Client: The target is a DUF3850 domain-containing protein from an unclassified Methylomonas.

Target sequence: MIHHLKTYPAFFEATARHEKLFEIRNNRDRGFQRGDTVILHECDQISGIATGREIMAKITYVLNFAQKSDYVVFGMSIIDPTFDL

Starting minibinder: DEKDKKNAKIFRMFFMQVKRIFLKLIEEAKRLRKKKRKGKGSKKEIEEQIERVQEQLEATKEQLEEFIDLIGDDDPEIKKQFEEAMKALKKFEQ

In silico complex, binder last:
């Protein structure tokens, strides 16, 4: 499954540098699972406008929390286009 | 149990990744304040950069708070690390 997510610039940059390889997201209507693809879209925090930069990643690990049953924390790895080919 | 211990270790690793981003943003904010005081470069451009860093600091702080909401009371180390991060922010804002 492919998920499209908005990401603030500081988090987007950290993910691009492999310094932040996880997300905390509401999972009510998404069904995030290990092996799913996520596309992170960098969006300006004030305007909400997409900057045009994107990161494609694969979910590698999913954690569920009982205190916030609608939320998950998932780990991810950035997809290398040459690896995918 | 063992699954809970493994999950806590992974969660601490994620928290530290966000804390590192947060502290880097504080250092960038300090650099920009110094640049503004010295009057080097365009004042308007420096003020816009400061605003962007402050917005990113707030977003990062909110994510650290979300970690605390999720497991902070159950993990004294994460609570300690969060308190250290907030102390650094408070010192910077003074």
């Amino acid at each position: 499954m492919i998920h499209h997510l908005k990401t603030y610039p500081a988090f987007f940059e950290a993910t691009a540098r492999h310094e932040k390889l996880f997300e905390i997201r509401n999972n009510r209507d998404r069904g995030f699972q290990r092996g799913d693809t996520v596309i992170l879209h960098e969006c300006d925090q004030i305007s909400g406008i997409a900057t045009g930069r994107e990161i494609m990643a694969k979910i590698t690990y999913v954690l569920n929390f009982a205190q916030k049953s609608d939320y998950v924390v998932f780990g991810m790895s950035i997809i290398d286009p040459t690896f995918d080919l | 149990d063992e699954k809970d211990k493994k999950n806590a270790k992974i969660f601490r690793m994620f928290f530290m990744q966000v804390k590192r981003i947060f502290l880097k943003l504080i250092e960038e904010a300090k650099r920009l304040r110094k640049k503004k005081r010295k009057g080097k470069g365009s004042k308007k451009e420096i003020e816009e950069q400061i605003e962007r860093v402050q917005e990113q600091l707030e977003a990062t702080k909110e994510q650290l708070e979300e970690f605390i909401d999720l497991i902070g009371d159950d993990d004294p180390e994460i609570k300690k690390q969060f308190e250290e991060a907030m102390k650094a922010l408070k010192k910077f804002e003074q």

Consultant: All structures and outcomes here are computed predictions, untested by experiment.

Client: Hypothetically, would Glu66Leu make this binder worse at binding the target or better?

Consultant: Better, by prediction. The starting design has no reliable docked position, whereas Leu66, on the binder's second helix, rests against target Ile24 and Tyr71. Leucine probably suits this greasy patch because glutamate is costly to take out of water. This variant becomes the baseline.

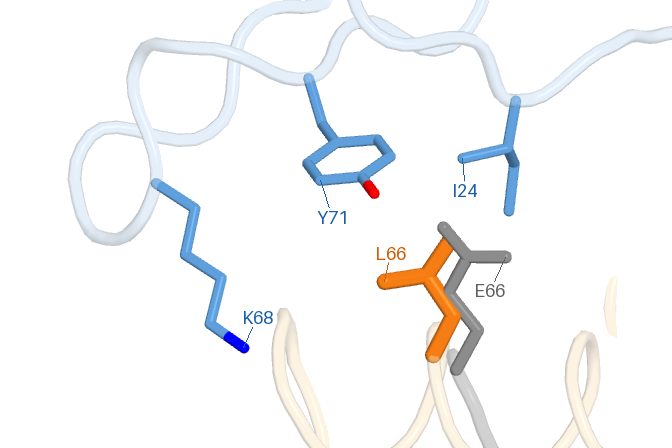
Glu66Leu near target Ile24, Lys68 and Tyr71, with the old side chain gray, the new one orange and target residues blue. Only one of the repeated predictions is pictured each time, with dashes for its possible hydrogen bonds; the text goes by what most predictions agree on, which may be fewer bonds.

Client: I'm tempted to drop Phe11Tyr with Phe67Pro from the panel. Would that mean missing a better binder?

Consultant: No, drop it; predicted binding declines sharply. In the baseline, first-helix Phe11 lies against target Leu63, Phe65 and Val73, and second-helix Phe67 against target Phe22. The variant has no dependable pose. Proline can disrupt a helix and tyrosine adds a hydroxyl to a nonpolar contact, so either could be responsible.

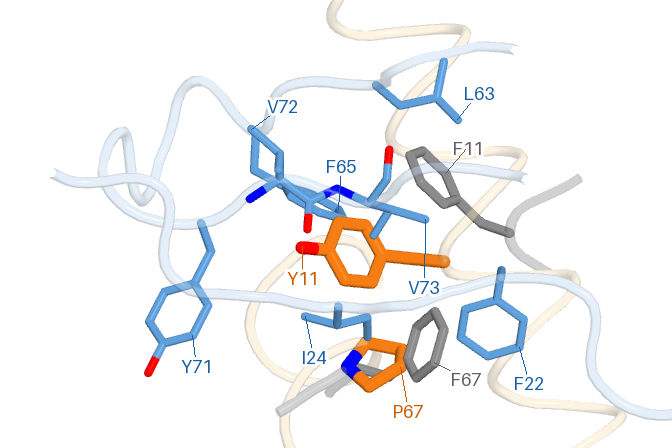
Phe11Tyr and Phe67Pro laid onto the earlier pose, near target Phe22, Leu63, Phe65 and Val73.

Client: I need a binder at least as good as the baseline. Does Val18Asp with Glu55Leu clear that bar?

Consultant: Yes, and it is predicted to surpass it by far. On the first helix, Asp18 keeps valine's contact with target Phe22 and adds a salt bridge to target Lys20. On the second, Leu55 keeps the backbone hydrogen bond to target Gln45 but shifts its packing from that residue to target Ile46. Charge pairing and nonpolar packing may both help, and both replacements enter the baseline.

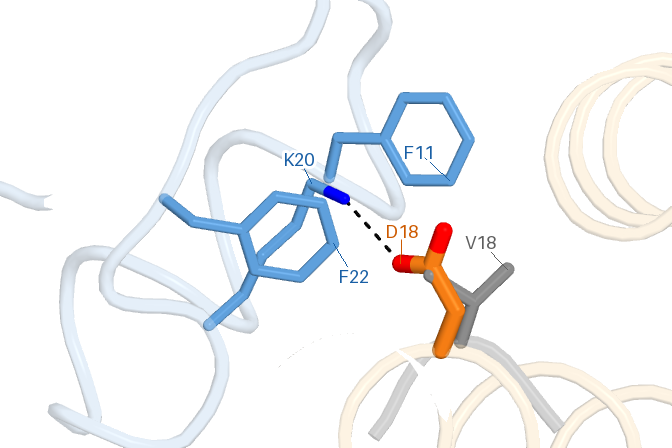
Val18Asp near target Phe11, Lys20 and Phe22.

Client: Explain whether Phe67Leu with Leu70Ile gains or loses affinity compared with the baseline.

Consultant: Neither; predicted affinity is about the same. On the second helix, Leu67 retains target Ile24 but loses target Phe22, while Ile70 keeps target Phe65 and adds target Gln67. Both positions stay hydrophobic, which may explain the tolerance. The baseline stands.

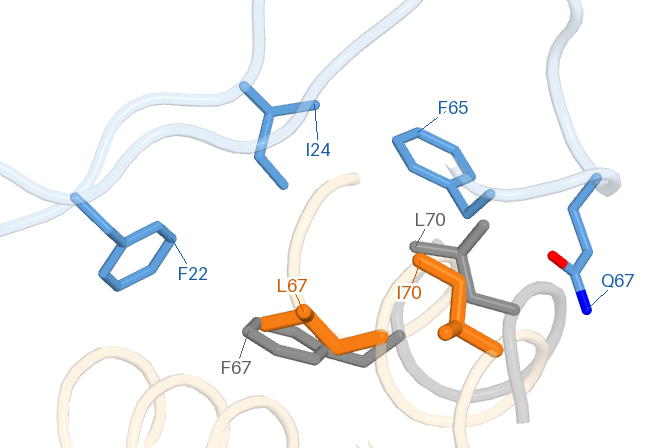
Phe67Leu and Leu70Ile near target Phe22, Ile24, Phe65 and Gln67, with the old binder laid onto the new pose.

Client: I'm deciding whether to order Phe14Val. Does it bind better or worse than the baseline?

Consultant: Worse; modelled binding drops. The binder's Phe14, on the first helix, spans target Phe22, Val73 and Gly75. Valine keeps the first two and picks up target Ile24, but loses the glycine. Binder Gln17 and Gln63 also lose hydrogen bonds to the target. A large ring probably fills the space over glycine better.

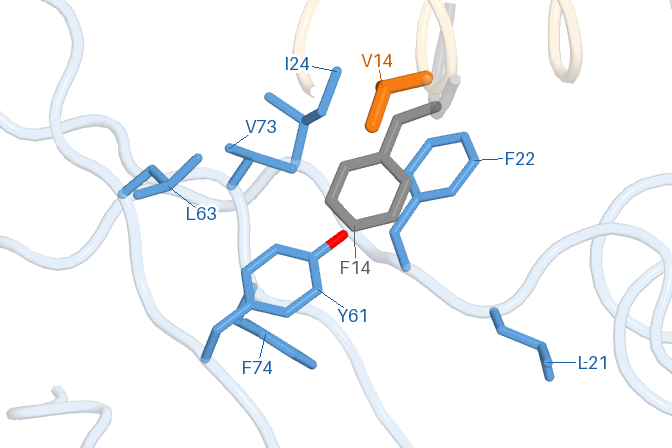
Phe14Val near target Phe22, Ile24, Leu63 and Val73.

Client: Hypothetically, would Asn7Asp, Leu25Tyr and Val53Thr together make binding worse or better?

Consultant: Better, the predictions say. On the first helix, Asp7 preserves asparagine's hydrogen bond to target Tyr61 and contact with target Leu63, then adds packing on Tyr61 and a hydrogen bond to the backbone of target Asn64. Binder Lys3 and Lys6 also engage that tyrosine. Tyr25 settles against target Ala10, which leucine only grazed, while position 53 has no lasting target contact either way. The first two replacements look likelier to matter, but none is isolated. All three join the baseline.

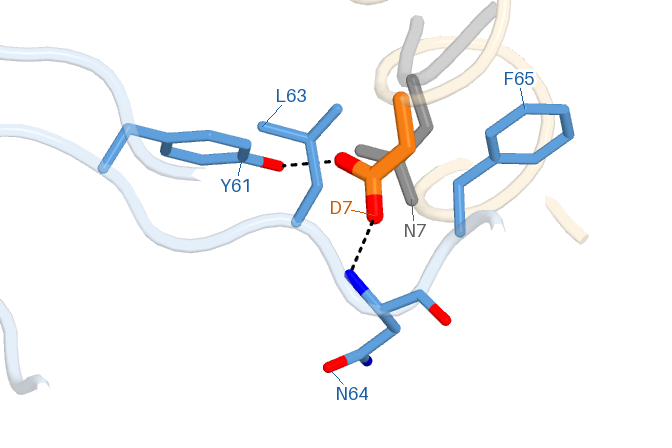
Asn7Asp near target Tyr61, Leu63, Asn64 and Phe65.

Client: I'm tempted to drop the variant with Ile21Val, Glu77Ile and Phe82Tyr. Would I miss a better binder?

Consultant: No, computed binding declines. First-helix Ile21 sits against target Ala14 and Lys20, whereas the shorter valine only brushes target Ala10 and Ala14. Positions 77 and 82, on the third helix, make no sustained target contact. Lost reach at 21 is plausible, though the others could affect the binder's fold.

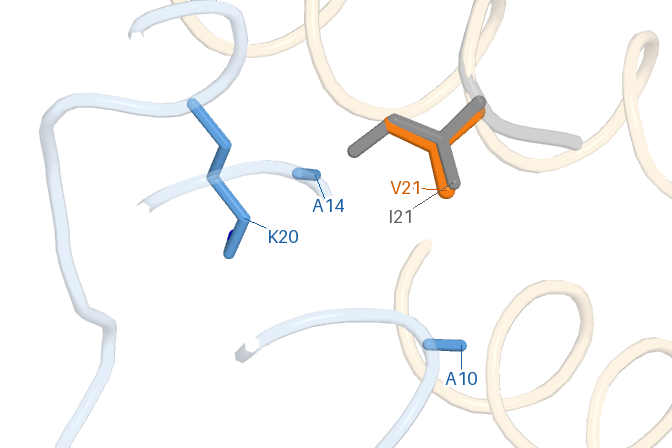
Ile21Val near target Ala10, Ala14 and Lys20.

Client: Is Gln81His at least as good as the baseline?

Consultant: Yes, it roughly matches it in the predictions. Neither side chain at this third-helix position holds a contact with the target, so the baseline stays.

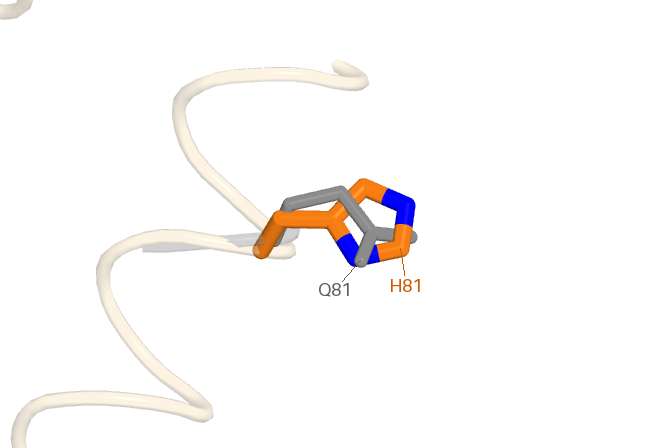
Gln81His, with no target residue close enough to draw.

Client: Explain whether Glu28Arg gains or loses affinity.

Consultant: Neither; affinity is expected to hold, and the baseline is unchanged. This first-helix position has no regular target partner before or after, which probably explains why reversing its charge matters little.

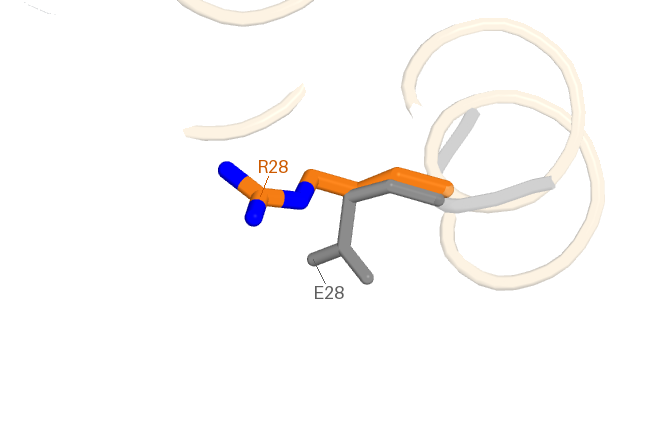
Glu28Arg, with no target residue near enough to show.

Client: I'm considering ordering Asp18Ile. Does it bind better or worse?

Consultant: Worse; predicted binding drops. Isoleucine touches target Phe11 but gives up the salt bridge to target Lys20 and the contact with target Phe22. Binder Arg52 also loses its bridge to target Asp44. Together with the earlier gain when aspartate replaced valine, this suggests that position 18 benefits from a negative charge.

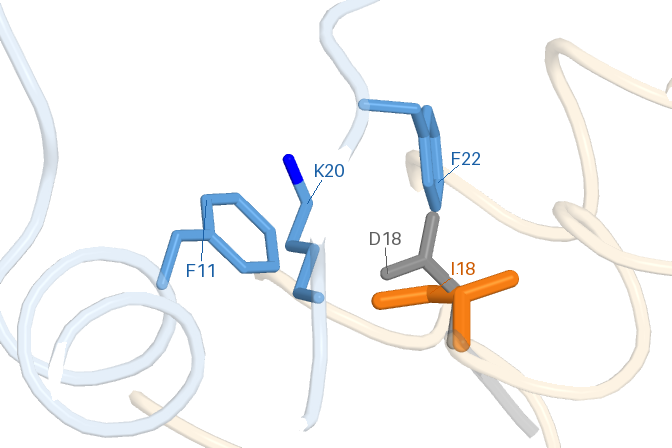
Asp18Ile near target Phe11, Lys20 and Phe22.

Client: Hypothetically, would Lys3Gln make binding worse or better?

Consultant: Neither, as modelled. At the start of the first helix, glutamine keeps lysine's hydrogen bond to target Tyr61 and loses its contact with target Asn64. The positive charge seems dispensable, though the baseline keeps lysine.

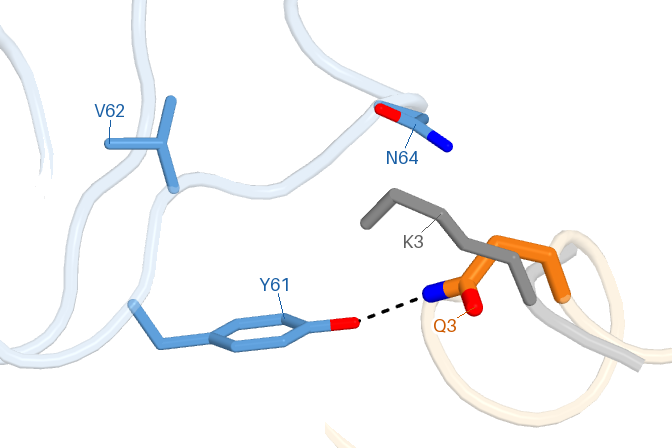
Lys3Gln near target Tyr61, Val62 and Asn64.

Client: Would dropping the variant with Asp7Leu, Asp18Glu and Asp69Gln mean missing a better binder?

Consultant: No, predicted binding falls steeply. Leu7 loses the hydrogen bonds to target Tyr61 and Asn64 and only skims target Leu63, while binder Lys3 and Lys6 let go of Tyr61. Glu18 retains both of aspartate's target partners, Lys20 and Phe22, and Gln69 gives up just a faint contact with target Lys68. That makes position 7 the leading suspect, without proving it.

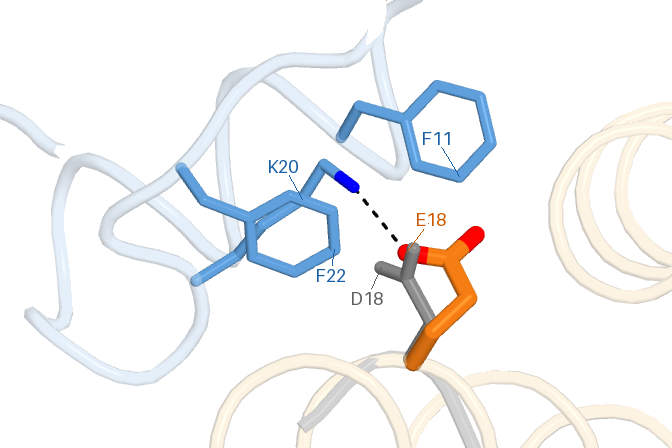
Asp18Glu near target Phe11, Lys20 and Phe22.

Client: I need to match the baseline at least. Does Lys24Leu with Gln63Glu clear that bar?

Consultant: No, it is predicted to fall short. First-helix Lys24 forms a salt bridge with target Glu19, which leucine cannot. Second-helix Glu63 keeps glutamine's contact with target Phe11, adds target Ile24 and pairs with target Lys20. Binder Arg20 even takes over the bridge to Glu19, so the contacts do not readily explain the decline.

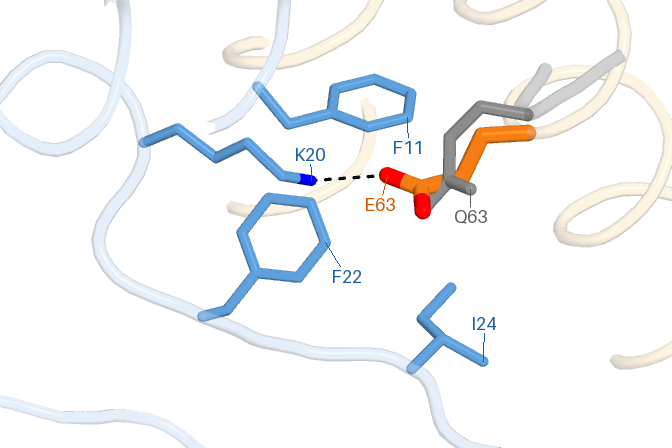
Gln63Glu near target Phe11, Lys20, Phe22 and Ile24.

Client: Explain whether Lys6Arg, Asp7Gln and Leu70Phe together gain or lose affinity.

Consultant: They lose predicted affinity. Arg6 lacks lysine's contact with target Tyr61. Gln7 forfeits aspartate's hydrogen bonds and only grazes target Leu63 and Asn64. Phe70 keeps target Tyr71 but trades target Ile24 for Phe65. The loosened grip around Tyr61 may be the cause, though the replacements cannot be separated.

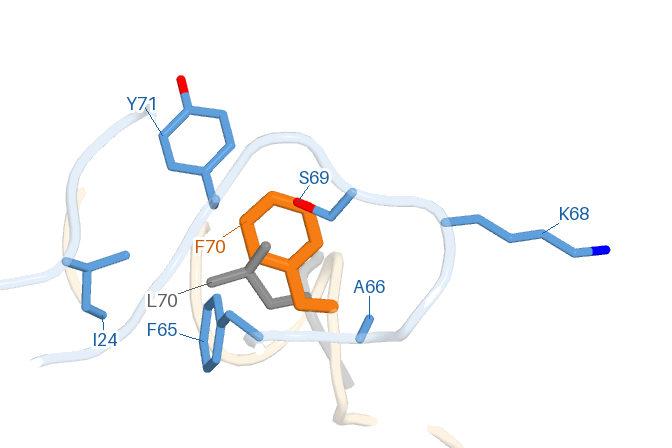
Leu70Phe near target Ile24, Phe65 and Tyr71.

Client: I'm deciding whether to order Asp69Leu. Does it bind better or worse?

Consultant: Neither, it's computed to be about the same. Second-helix Asp69 hardly reaches target Lys68, and leucine finds no lasting partner, so little appears to be at stake. The baseline remains.

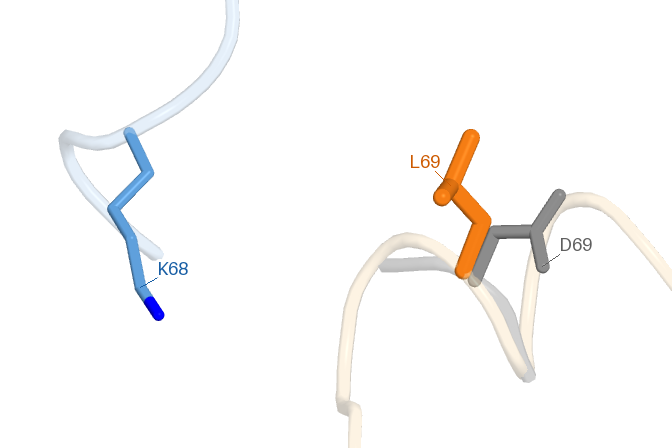
Asp69Leu near target Lys68.

Client: Hypothetically, would Phe11Tyr with Phe14Met make binding worse or better?

Consultant: Much worse, by prediction. Tyr11 keeps phenylalanine's target partners Leu63, Phe65 and Val73. Met14 retains target Phe22 and Val73 and adds Tyr61, but loses Leu63 and Gly75. Binder Lys3 and Asp7 lose their hydrogen bonds to that tyrosine. Both valine and methionine at 14 miss the glycine, which hints that the ring matters. Phe11Tyr appears in two variants that fare very poorly, but never alone, so its share is uncertain.

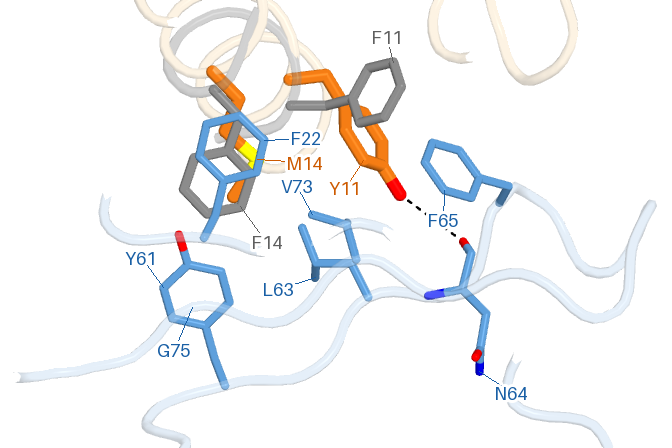
Phe11Tyr and Phe14Met near target Phe22, Leu63, Phe65, Val73 and Gly75.

Client: Which design comes out best overall?

Consultant: The one carrying Asn7Asp, Val18Asp, Leu25Tyr, Val53Thr, Glu55Leu and Glu66Leu. It has a confidently modelled interface and is predicted to bind far better than the start.

Final sequence: DEKDKKDAKIFRMFFMQDKRIFLKYIEEAKRLRKKKRKGKGSKKEIEEQIERTQLQLEATKEQLELFIDLIGDDDPEIKKQFEEAMKALKKFEQ

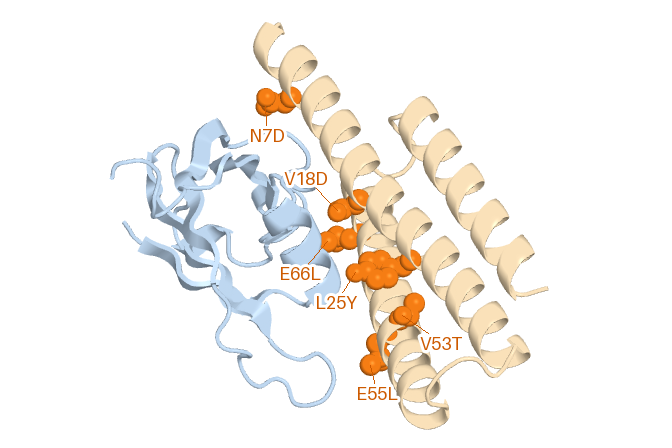
The final complex, with the target pale blue, the binder pale orange and side chains that differ from the start as orange spheres.

Client: What does this target want from a binder?

Consultant: The predictions favor a hydrophobic center supplied by the first two helices. Binder Phe11 and Phe14 cover target Phe22, Leu63, Phe65, Val73 and Gly75, while binder Leu66, Phe67 and Leu70 gather around target Ile24 and Tyr71, with some latitude among nonpolar side chains at 67 and 70. Binder Ile21, Tyr25 and Leu55 extend the packing to target Ala14, Ala10 and Ile46, respectively.

Around that center they favor matched polar groups: aspartate at binder position 7 for target Tyr61 and the Asn64 backbone, and aspartate at 18 for target Lys20. Binder Lys24 and Arg52 pair with target Glu19 and Asp44, although neither is varied alone. Binder positions 3, 28, 69 and 81 tolerate the replacements tried.

The clearest things to avoid are glutamate at 66, a small side chain at 14 and a hydrophobic one at 18. On evidence from combined replacements only, the predictions also disfavor leucine or glutamine at 7, tyrosine at 11, valine at 21 and proline at 67.